# Mutating a nanobody against a barstar-domain protein from Veillonella

A surface that mixes exposed backbone, hydrophobic side chains and acidic groups asks a binder to satisfy hydrogen bonds, shape and charge at once. The barstar (barnase inhibitor) domain-containing protein from Veillonella presents such a site, and the binder here is a nanobody of 115 residues. All the structures and effects described come from computation rather than measurement.

Target sequence: MNYINKLTYVSYDGFMEMDNLRNNYDSVLELDCKDITTEDKFWFYFGLYFNFPTRVDNWAAFSDWMRDLAFWDRNKSILIIFKNIDELFCRNLTLQSLAMSVFWEEVLPYWENEVIKVTSGSMQPRQFDVYCVMSQYDDF

Starting nanobody: EVQLVESGGGLVQTGDSLRLSCAASGSDIAGKKVAWFRQAPGKQRELVARVDEDDDTEYADFAKVRFTISRDTAKQTVYLQMSSLRPEDTAVYYCAVKFGKISYWGQGTQVTVSS

The two are predicted to dock like this:
């Protein structure tokens, strides 16, 4: 199976026009970034959803568990929706960029194609997409 | 799918110029509405400039003299040329492109203008 895992930023209004998006995935995690004010909260919510067996307190450990998922599911396709992405970490762009780079540079490519090599074929690729939804402002 | 990546931000001094770039992939931006927005600390996101489907431009009042939006369809890139930068221009700058009902955005690039 050849997947193209994507991370994309869309407007709130545009996202509301994607009525069937969630139906394309086995698992959907939807988070309101207004509620995620710290890195610890970010790691906690993912650990709760994906059954991380240990507490995560850094991005390297977060990435390691997101590229394992052994305590969760081996086959489900995954959609993550970050509502109000521009408000994440109290509008701290540096932290926002770091978090998204972990998905874009490490987690998504791993599940797209690296997983077969790394696990010698014991785990398979999966569709894993991230939608970053901007808070609603003026349309142009 | 459409992906937008901003670049060209950074730390500069009052009076400097910067050119922001927004590389688009996954679809053709020719004939599409494109825009730059910015968000300063503690403020709401605001339009800086846009180009409509007919290549007509519109600028916010603060940008009319100092900033120029353009697109290069051969490179699939949207630009914001900023000159005579002021500390008030310190913000995260976002590019956006409209495809039908959906606007796609970049993740933003930080511009910091020191006095």
């Amino acid at each position: 199976m050849n997947y193209i895992n994507k991370l994309t930023y869309v407007s709130y209004d545009g996202f509301m026009e994607m009525d069937n998006l969630r139906n394309n995935y086995d698992s959907v995690l939807e988070l309101d970034c207004k509620d995620i004010t710290t890195e610890d909260k970010f790691w906690f919510y993912f650990g709760l959803y994906f059954n991380f067996p240990t507490r995560v307190d850094n991005w390297a450990a977060f990435s390691d568990w997101m590229r394992d998922l052994a305590f969760w599911d081996r086959n489900k396709s995954i959609l993550i929706i970050f509502k109000n992405i521009d408000e994440l970490f109290c509008r701290n762009l540096t932290l926002q960029s770091l978090a998204m780079s972990v998905f874009w540079e490490e987690v998504l490519p791993y599940w797209e194609n690296e997983v077969i090599k790394v696990t010698s074929g014991s785990m398979q690729p999966r569709q894993f997409d991230v939608y970053c939804v901007m808070s609603q402002y003026d349309d142009f | 799918e459409v992906q937008l990546v901003e670049s060209g931000g950074g730390l500069v001094q009052t009076g400097d110029s910067l050119r922001l770039s927004c590389a688009a992939s996954g679809s053709d931006i020719a004939g599409k509405k494109v825009a730059w927005f910015r968000q300063a600390p503690g403020k709401q996101r605001e339009l800086v400039a846009r180009v409509d489907e007919d290549d007509d431009t519109e600028y916010a009042d603060f940008a009319k003299v100092r900033f120029t939006i353009s697109r290069d369809t051969a490179k699939q890139t949207v630009y914001l040329q900023m000159s005579s930068l002021r500390p008030e221009d310190t913000a995260v700058y976002y590019c956006a492109v409209k495809f039908g009902k959906i606007s796609y955005w970049g993740q933003g690039t930080q511009v910091t203008v020191s006095s």

Residues are numbered sequentially along each chain, not by an antibody convention. In the starting model, the nanobody's N-terminus and the end of its third binding loop, CDR3, lie along the target's segment from Lys6 to Ser11. CDR3 also reaches a target helix at Gly14 and Glu17, and several binder side chains surround the target's last residue, Phe140. Each step mutates the best design so far, called the parent, and is compared with it.

Step 1. Two mutations are made in CDR3: valine in place of Ile102, which rests against the target's Gly14 and Met18, and proline in place of Tyr104, which lies on the target's Val10. Adding this pair should make binding far weaker, and the parent is kept. The model cannot place the variant with confidence. Valine shortens a hydrophobic contact, and proline removes a ring and constrains the backbone beside the target's strand, but their effects cannot be separated.

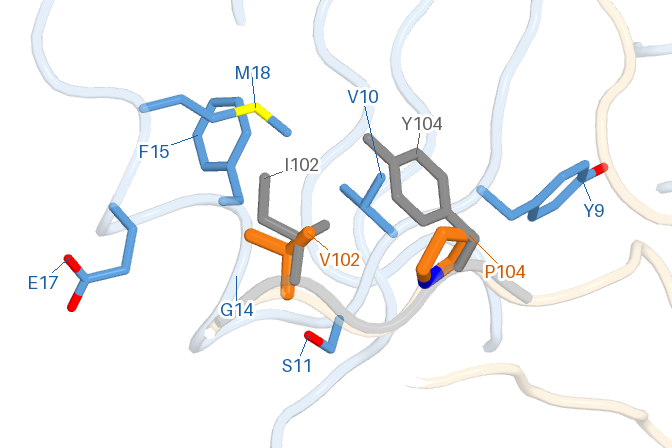
Valine at 102 and proline at 104, laid onto the parent's pose near the target's Val10, Gly14 and Met18, with old side chains gray, new ones orange and target residues blue. Each close-up shows one of several predicted models, with close polar atoms joined by dashes; the description keeps to bonds found in a majority of the models.

Step 2. The binder receives methionine in place of both Val34, a CDR1 residue that only grazes the target's Phe140, and Ser103. The serine touches Phe140 and hydrogen-bonds through its backbone to the target's Ser11. The change is predicted to hurt binding severely and is dropped. No reliable complex emerges. A long side chain at 103 may crowd Phe140, although methionine at 34 could also disturb the nanobody's own packing.

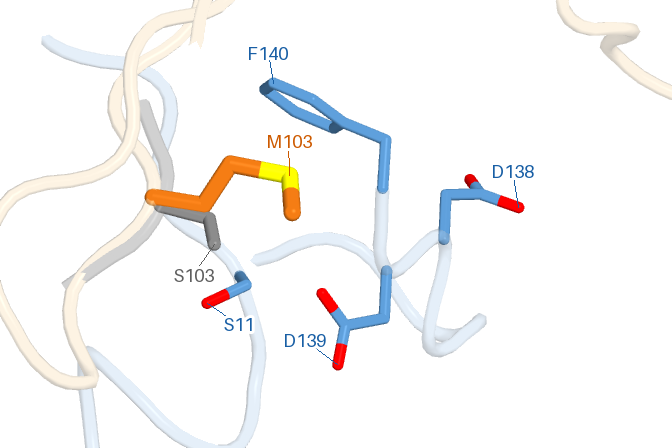
Methionine in place of Ser103, with the target's Ser11, Asp138, Asp139 and Phe140.

Step 3. The single mutation is tyrosine in place of Ile102, the CDR3 contact with the target's Gly14 and Met18. For binding to the target, this is expected to be very harmful, so isoleucine stays. The variant's position on the target is uncertain. Glycine leaves a shallow hollow on a helix, which plausibly suits a compact aliphatic group better than a long, rigid ring with a polar tip.

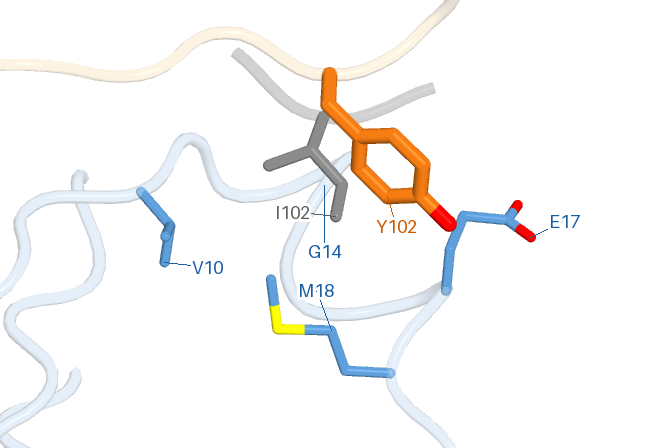
Tyrosine in place of Ile102, with the target's Val10, Gly14, Glu17 and Met18.

Step 4. CDR2 takes tyrosine in place of Arg50, which brushes the target's Phe140, and glycine in place of Asp55, which makes no lasting target contact. Under these mutations, the modelled interface becomes stronger, and the variant is the new parent. Neither new residue touches the target consistently, so the contacts do not explain the gain. An indirect effect on loop shape is possible, and neither mutation can be credited alone.

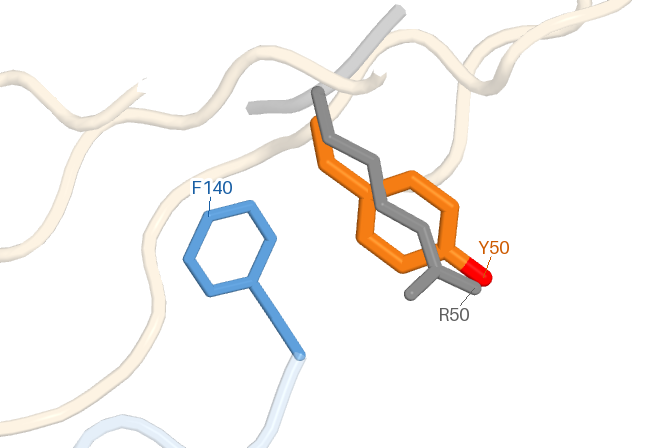
Tyrosine in place of Arg50, with the target's Phe140.

Step 5. The mutation is aspartate in place of Lys98 in CDR3. In the parent, this lysine lies against the target's Phe140 and hydrogen-bonds to its backbone. Adding aspartate should make binding much weaker, and lysine is retained. The model finds no dependable arrangement of the two proteins. The likely cause is that a short, negative side chain replaces a long hydrogen-bond donor beside an acidic tail, which includes the target's Asp138 and Asp139.

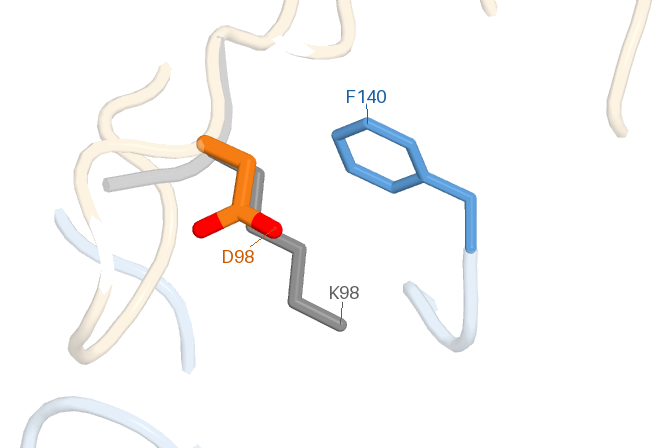
Aspartate in place of Lys98, laid onto the parent's pose beside the target's Phe140.

Step 6. CDR3 receives proline in place of Ala96, which touches the target's Phe140, and tyrosine in place of Lys101, which lies against the target's Glu17. The change hurts predicted binding greatly and is not kept. The complex is too uncertain for its contacts to be read. Proline may distort the strand leading into CDR3, and tyrosine adds a bulky ring beside the target's helix. Either could be responsible.

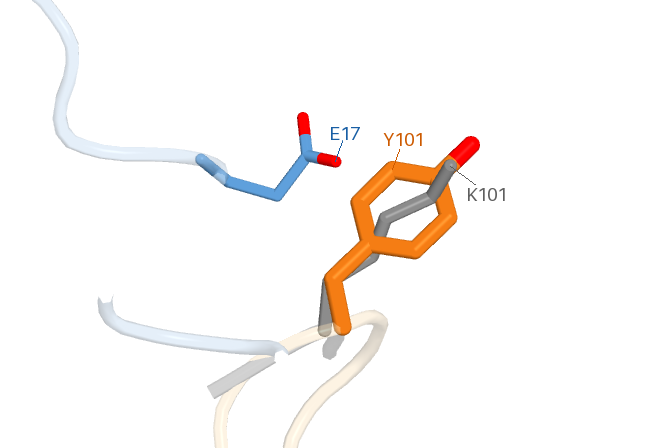
Tyrosine in place of Lys101, with the target's Glu17.

Step 7. Glycine in place of Lys98 removes the side chain that flanks the target's Phe140 and bonds to its backbone. For binding, the mutation is computed to be harmful, and the parent stands. The complex still forms in the model, but Gly98 scarcely reaches Phe140. Comparison with step 5 suggests that losing lysine's packing and hydrogen bond has one cost, and that introducing a negative charge adds another.

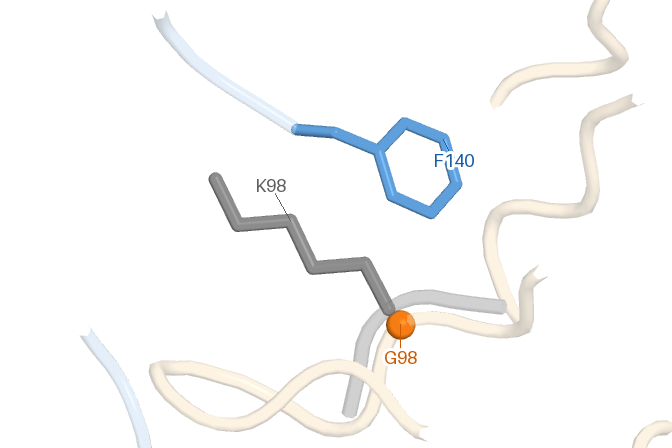
Glycine in place of Lys98, with the target's Phe140.

Step 8. At the end of CDR3, methionine in place of Tyr104 changes the side chain that covers the target's Val10. Under this mutation, the interface is expected to become far weaker, so tyrosine remains. No binding geometry is well supported. Methionine is hydrophobic enough to partner valine, which suggests that tyrosine supplies something more, perhaps its flat shape or its hydroxyl group.

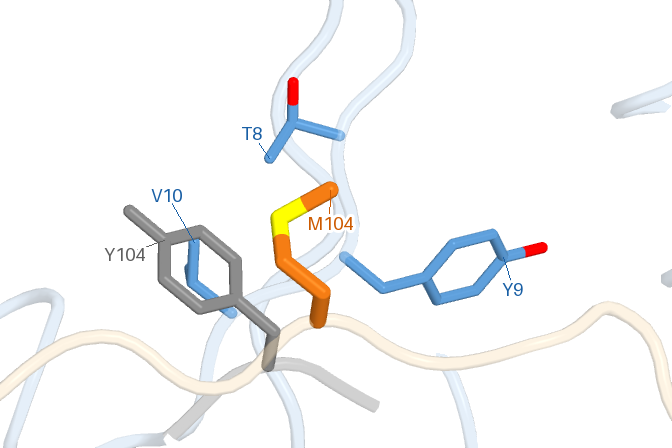
Methionine in place of Tyr104, with the target's Thr8, Tyr9 and Val10.

Step 9. Phenylalanine in place of Tyr104 keeps the ring that meets the target's Val10 and removes only the hydroxyl. Adding it should make binding much weaker, and it is rejected. Once more the nanobody cannot be positioned reliably. The hydroxyl appears to matter, but tyrosine makes no evident hydrogen bond to the target, so the contacts leave this loss unexplained. It may help to hold CDR3 in shape.

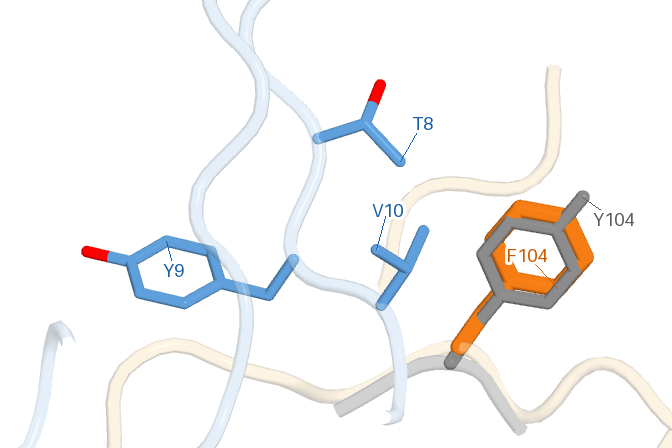
Phenylalanine in place of Tyr104, with the target's Thr8, Tyr9 and Val10.

Step 10. Isoleucine in place of Tyr104 sets a branched aliphatic group opposite the target's Val10. The change is predicted to hurt binding badly, and the parent is unchanged. The model settles on no trustworthy complex. Flexible, aromatic and branched hydrophobic replacements all fare poorly, so this position seems to need tyrosine's particular combination of ring and hydroxyl.

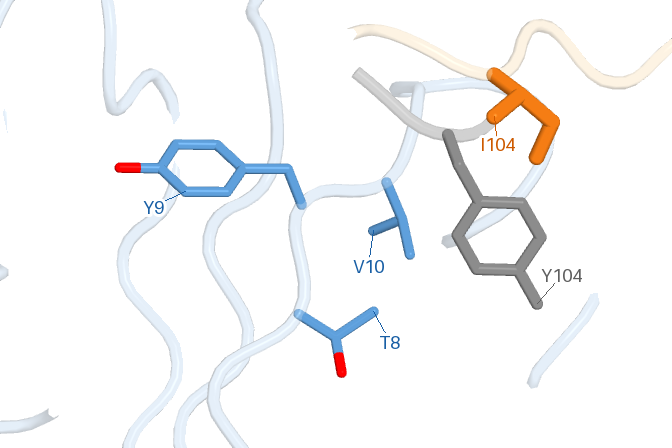
Isoleucine in place of Tyr104, with the target's Thr8, Tyr9 and Val10.

Step 11. The binder takes valine in place of Ile102 and alanine in place of Ser103. In this parent, isoleucine touches the target's Val10, Gly14 and Met18, while serine touches Phe140 and pairs with Ser11 through its backbone. For binding, the pair is expected to be harmful, and both original residues stay. All these contacts survive, including the hydrogen bonds, which do not use the serine side chain. Slightly looser packing or the missing hydroxyl could account for the loss. Because valine here leaves the complex intact, proline is the likelier cause of the larger loss in step 1.

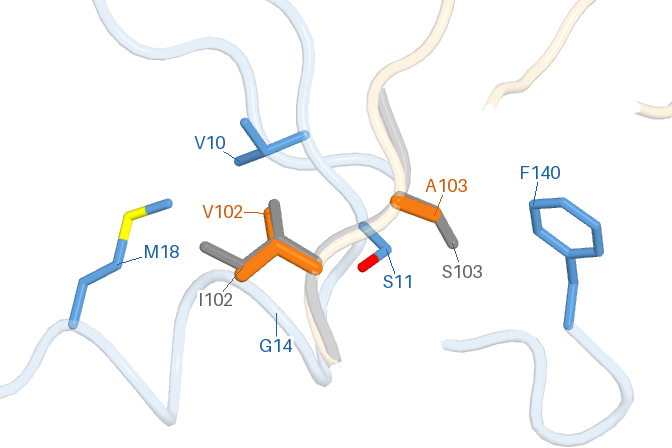
Valine at 102 and alanine at 103, with the target's Val10, Ser11, Gly14, Met18 and Phe140.

Step 12. The mutations are aspartate in place of Ser103, next to the target's Ser11 and Phe140, and threonine in place of Tyr104, on the target's Val10. Under this pair, the predicted interface becomes far weaker, and neither is carried forward. The variant has no well-defined placement. Aspartate brings negative charge near the target's Asp139, but earlier steps suggest that losing Tyr104 could suffice by itself.

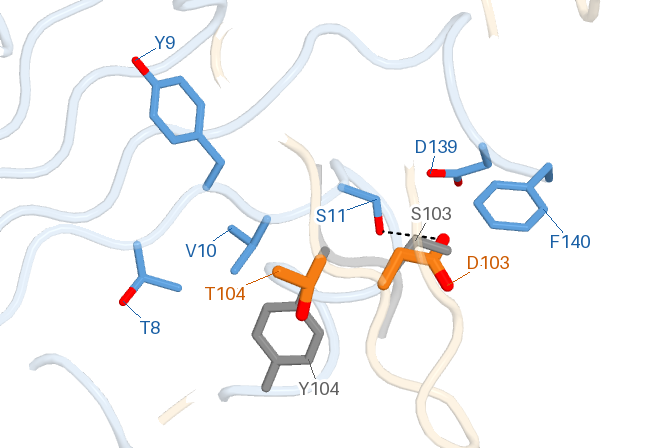
Aspartate at 103 and threonine at 104, with the target's Val10, Ser11, Asp139 and Phe140.

Step 13. Alanine in place of Lys101 trims the CDR3 side chain that rests on the target's Glu17. Adding this mutation should leave binding about the same, and the parent is retained. Ala101 makes only glancing contact with the target's Ser11, Asp13, Gly14 and Glu17. Despite their opposite charges, the lysine and glutamate form no salt bridge in the parent, and their contact evidently contributes little.

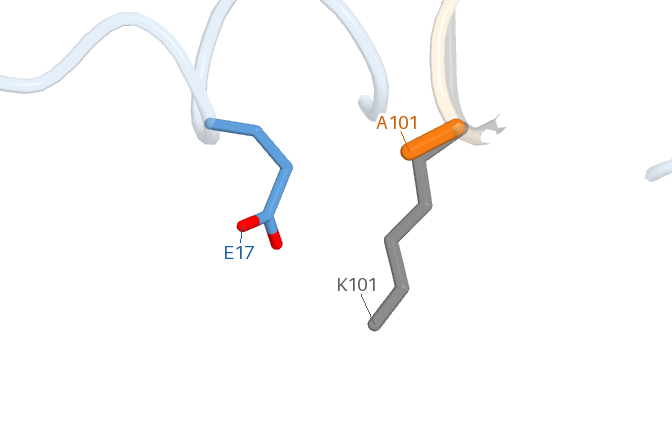
Alanine in place of Lys101, with the target's Glu17.

Step 14. CDR1 receives arginine in place of Lys33, which lies against the target's Phe140 and hydrogen-bonds to its backbone. The change is predicted to help binding, and this variant becomes the parent. Arg33 keeps the packing but not the hydrogen bond, and the binder's Tyr50, introduced in step 4, now also meets Phe140. The gain probably reflects fuller enclosure of the ring, with arginine offering a broad, flat group while preserving positive charge near the acidic tail.

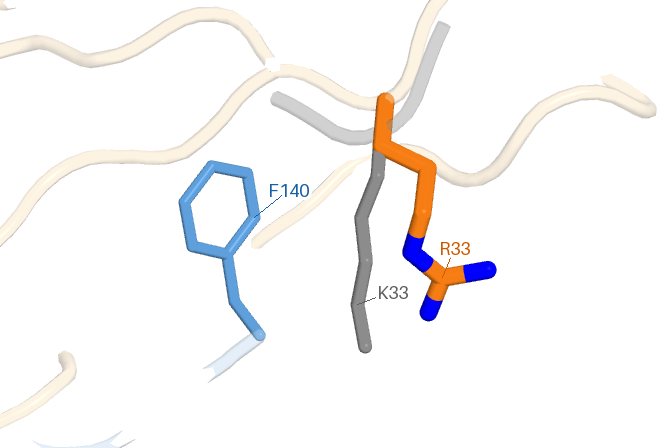
Arginine in place of Lys33, with the target's Phe140.

Step 15. The same position takes tryptophan in place of Arg33, which lies on the target's Phe140. For binding to the target, this is computed to be very harmful, so arginine stays. No convincing complex is obtained. Although two aromatic rings can pack well, the rigid indole may not fit here, and it lacks the positive charge that lysine and arginine share.

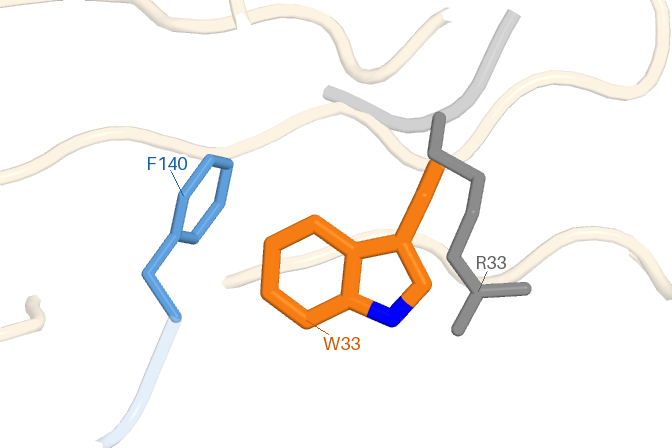
Tryptophan in place of Arg33, with the target's Phe140.

Step 16. Asparagine in place of Ser103 enlarges the residue that touches the target's Phe140 and bonds to Ser11, while keeping it polar and uncharged. Under this mutation, the interface is expected to become much weaker, and serine is kept. The model loses confidence in where the nanobody sits. Space is the likely limit, since every variant with a larger residue at 103 suffers heavily, whereas the one with alanine preserves the backbone pairing.

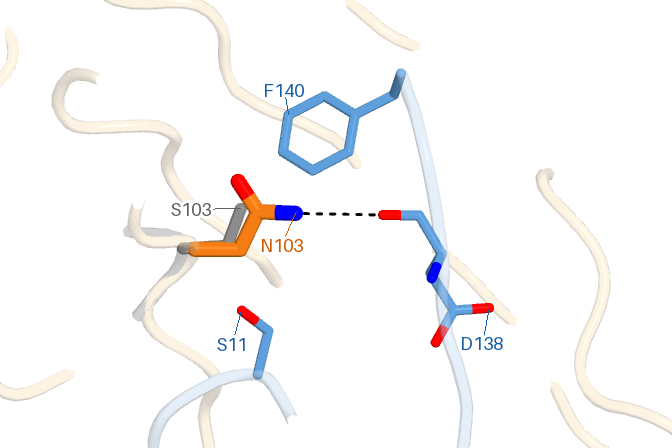
Asparagine in place of Ser103, with the target's Ser11, Asp138 and Phe140.

Step 17. Valine in place of Ala96 adds two methyl groups where the base of CDR3 meets the target's Phe140. Adding it should make binding weaker, and alanine remains. Val96 still contacts the ring and gains no new partner. Alanine probably fills the available space already, so extra bulk may keep Phe140 from seating fully.

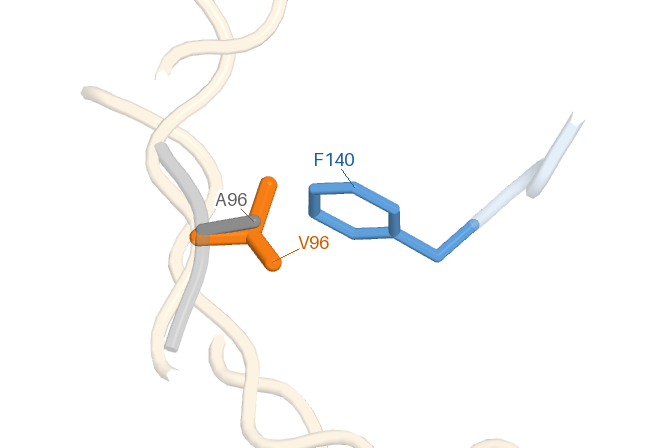
Valine in place of Ala96, with the target's Phe140.

Step 18. CDR3 takes threonine in place of Lys101, beside the target's Glu17, and proline in place of Tyr104, on the target's Val10. The change is predicted to hurt binding severely and is discarded. The resulting complex is unreliable. Proline is the more probable cause, because position 101 tolerates alanine and every variant lacking Tyr104 fares poorly, though threonine is not tested alone.

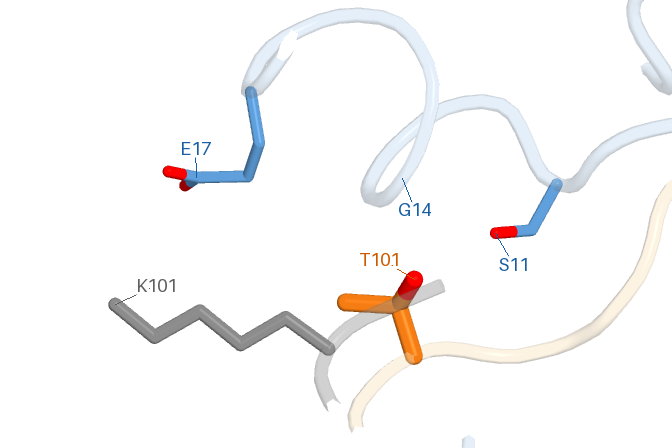
Threonine in place of Lys101, laid onto the parent's pose near the target's Ser11, Gly14 and Glu17.

The best design is the parent established in step 14, which differs from the start by Arg33, Tyr50 and Gly55. It is predicted to bind better than the starting nanobody, and its modelled interface is moderately confident.

Final nanobody: EVQLVESGGGLVQTGDSLRLSCAASGSDIAGKRVAWFRQAPGKQRELVAYVDEDGDTEYADFAKVRFTISRDTAKQTVYLQMSSLRPEDTAVYYCAVKFGKISYWGQGTQVTVSS

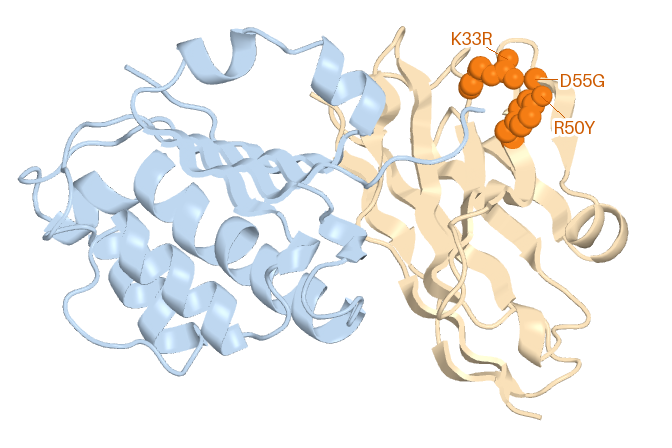
The final complex, with the target pale blue, the binder pale orange and the side chains that differ from the start as orange spheres.

The predictions favor a binder that encloses the target's Phe140 while pairing with the backbone from Leu7 to Ser11. The pocket for Phe140 is formed by the binder's Arg33, Ala35, Phe37, Tyr50, Ala96, Lys98 and Ser103. It favors long, positive side chains at 33 and 98, with arginine preferred to lysine at 33, and small ones at 96 and 103. Tyr50 and Gly55 are supported only as a pair.

Along the target's strand and the adjoining loop, the binder's Val2, Gln3, Ser103 and Trp105 supply the hydrogen bonds. The predictions favor tyrosine specifically at 104, against the target's Val10, and isoleucine at 102, against Gly14 and Met18, while position 101 can do without its lysine. Framework contacts, including the salt bridge from the binder's Arg45 to the target's Asp86, persist in the final model but are untested by mutation.

The changes to avoid, according to these predictions, are negative charge or a missing side chain at 98, added bulk at 96 or 103, tryptophan at 33, tyrosine at 102, and replacement of Tyr104, even by phenylalanine. Proline in CDR3 also looks unfavorable, although it appears only alongside other mutations.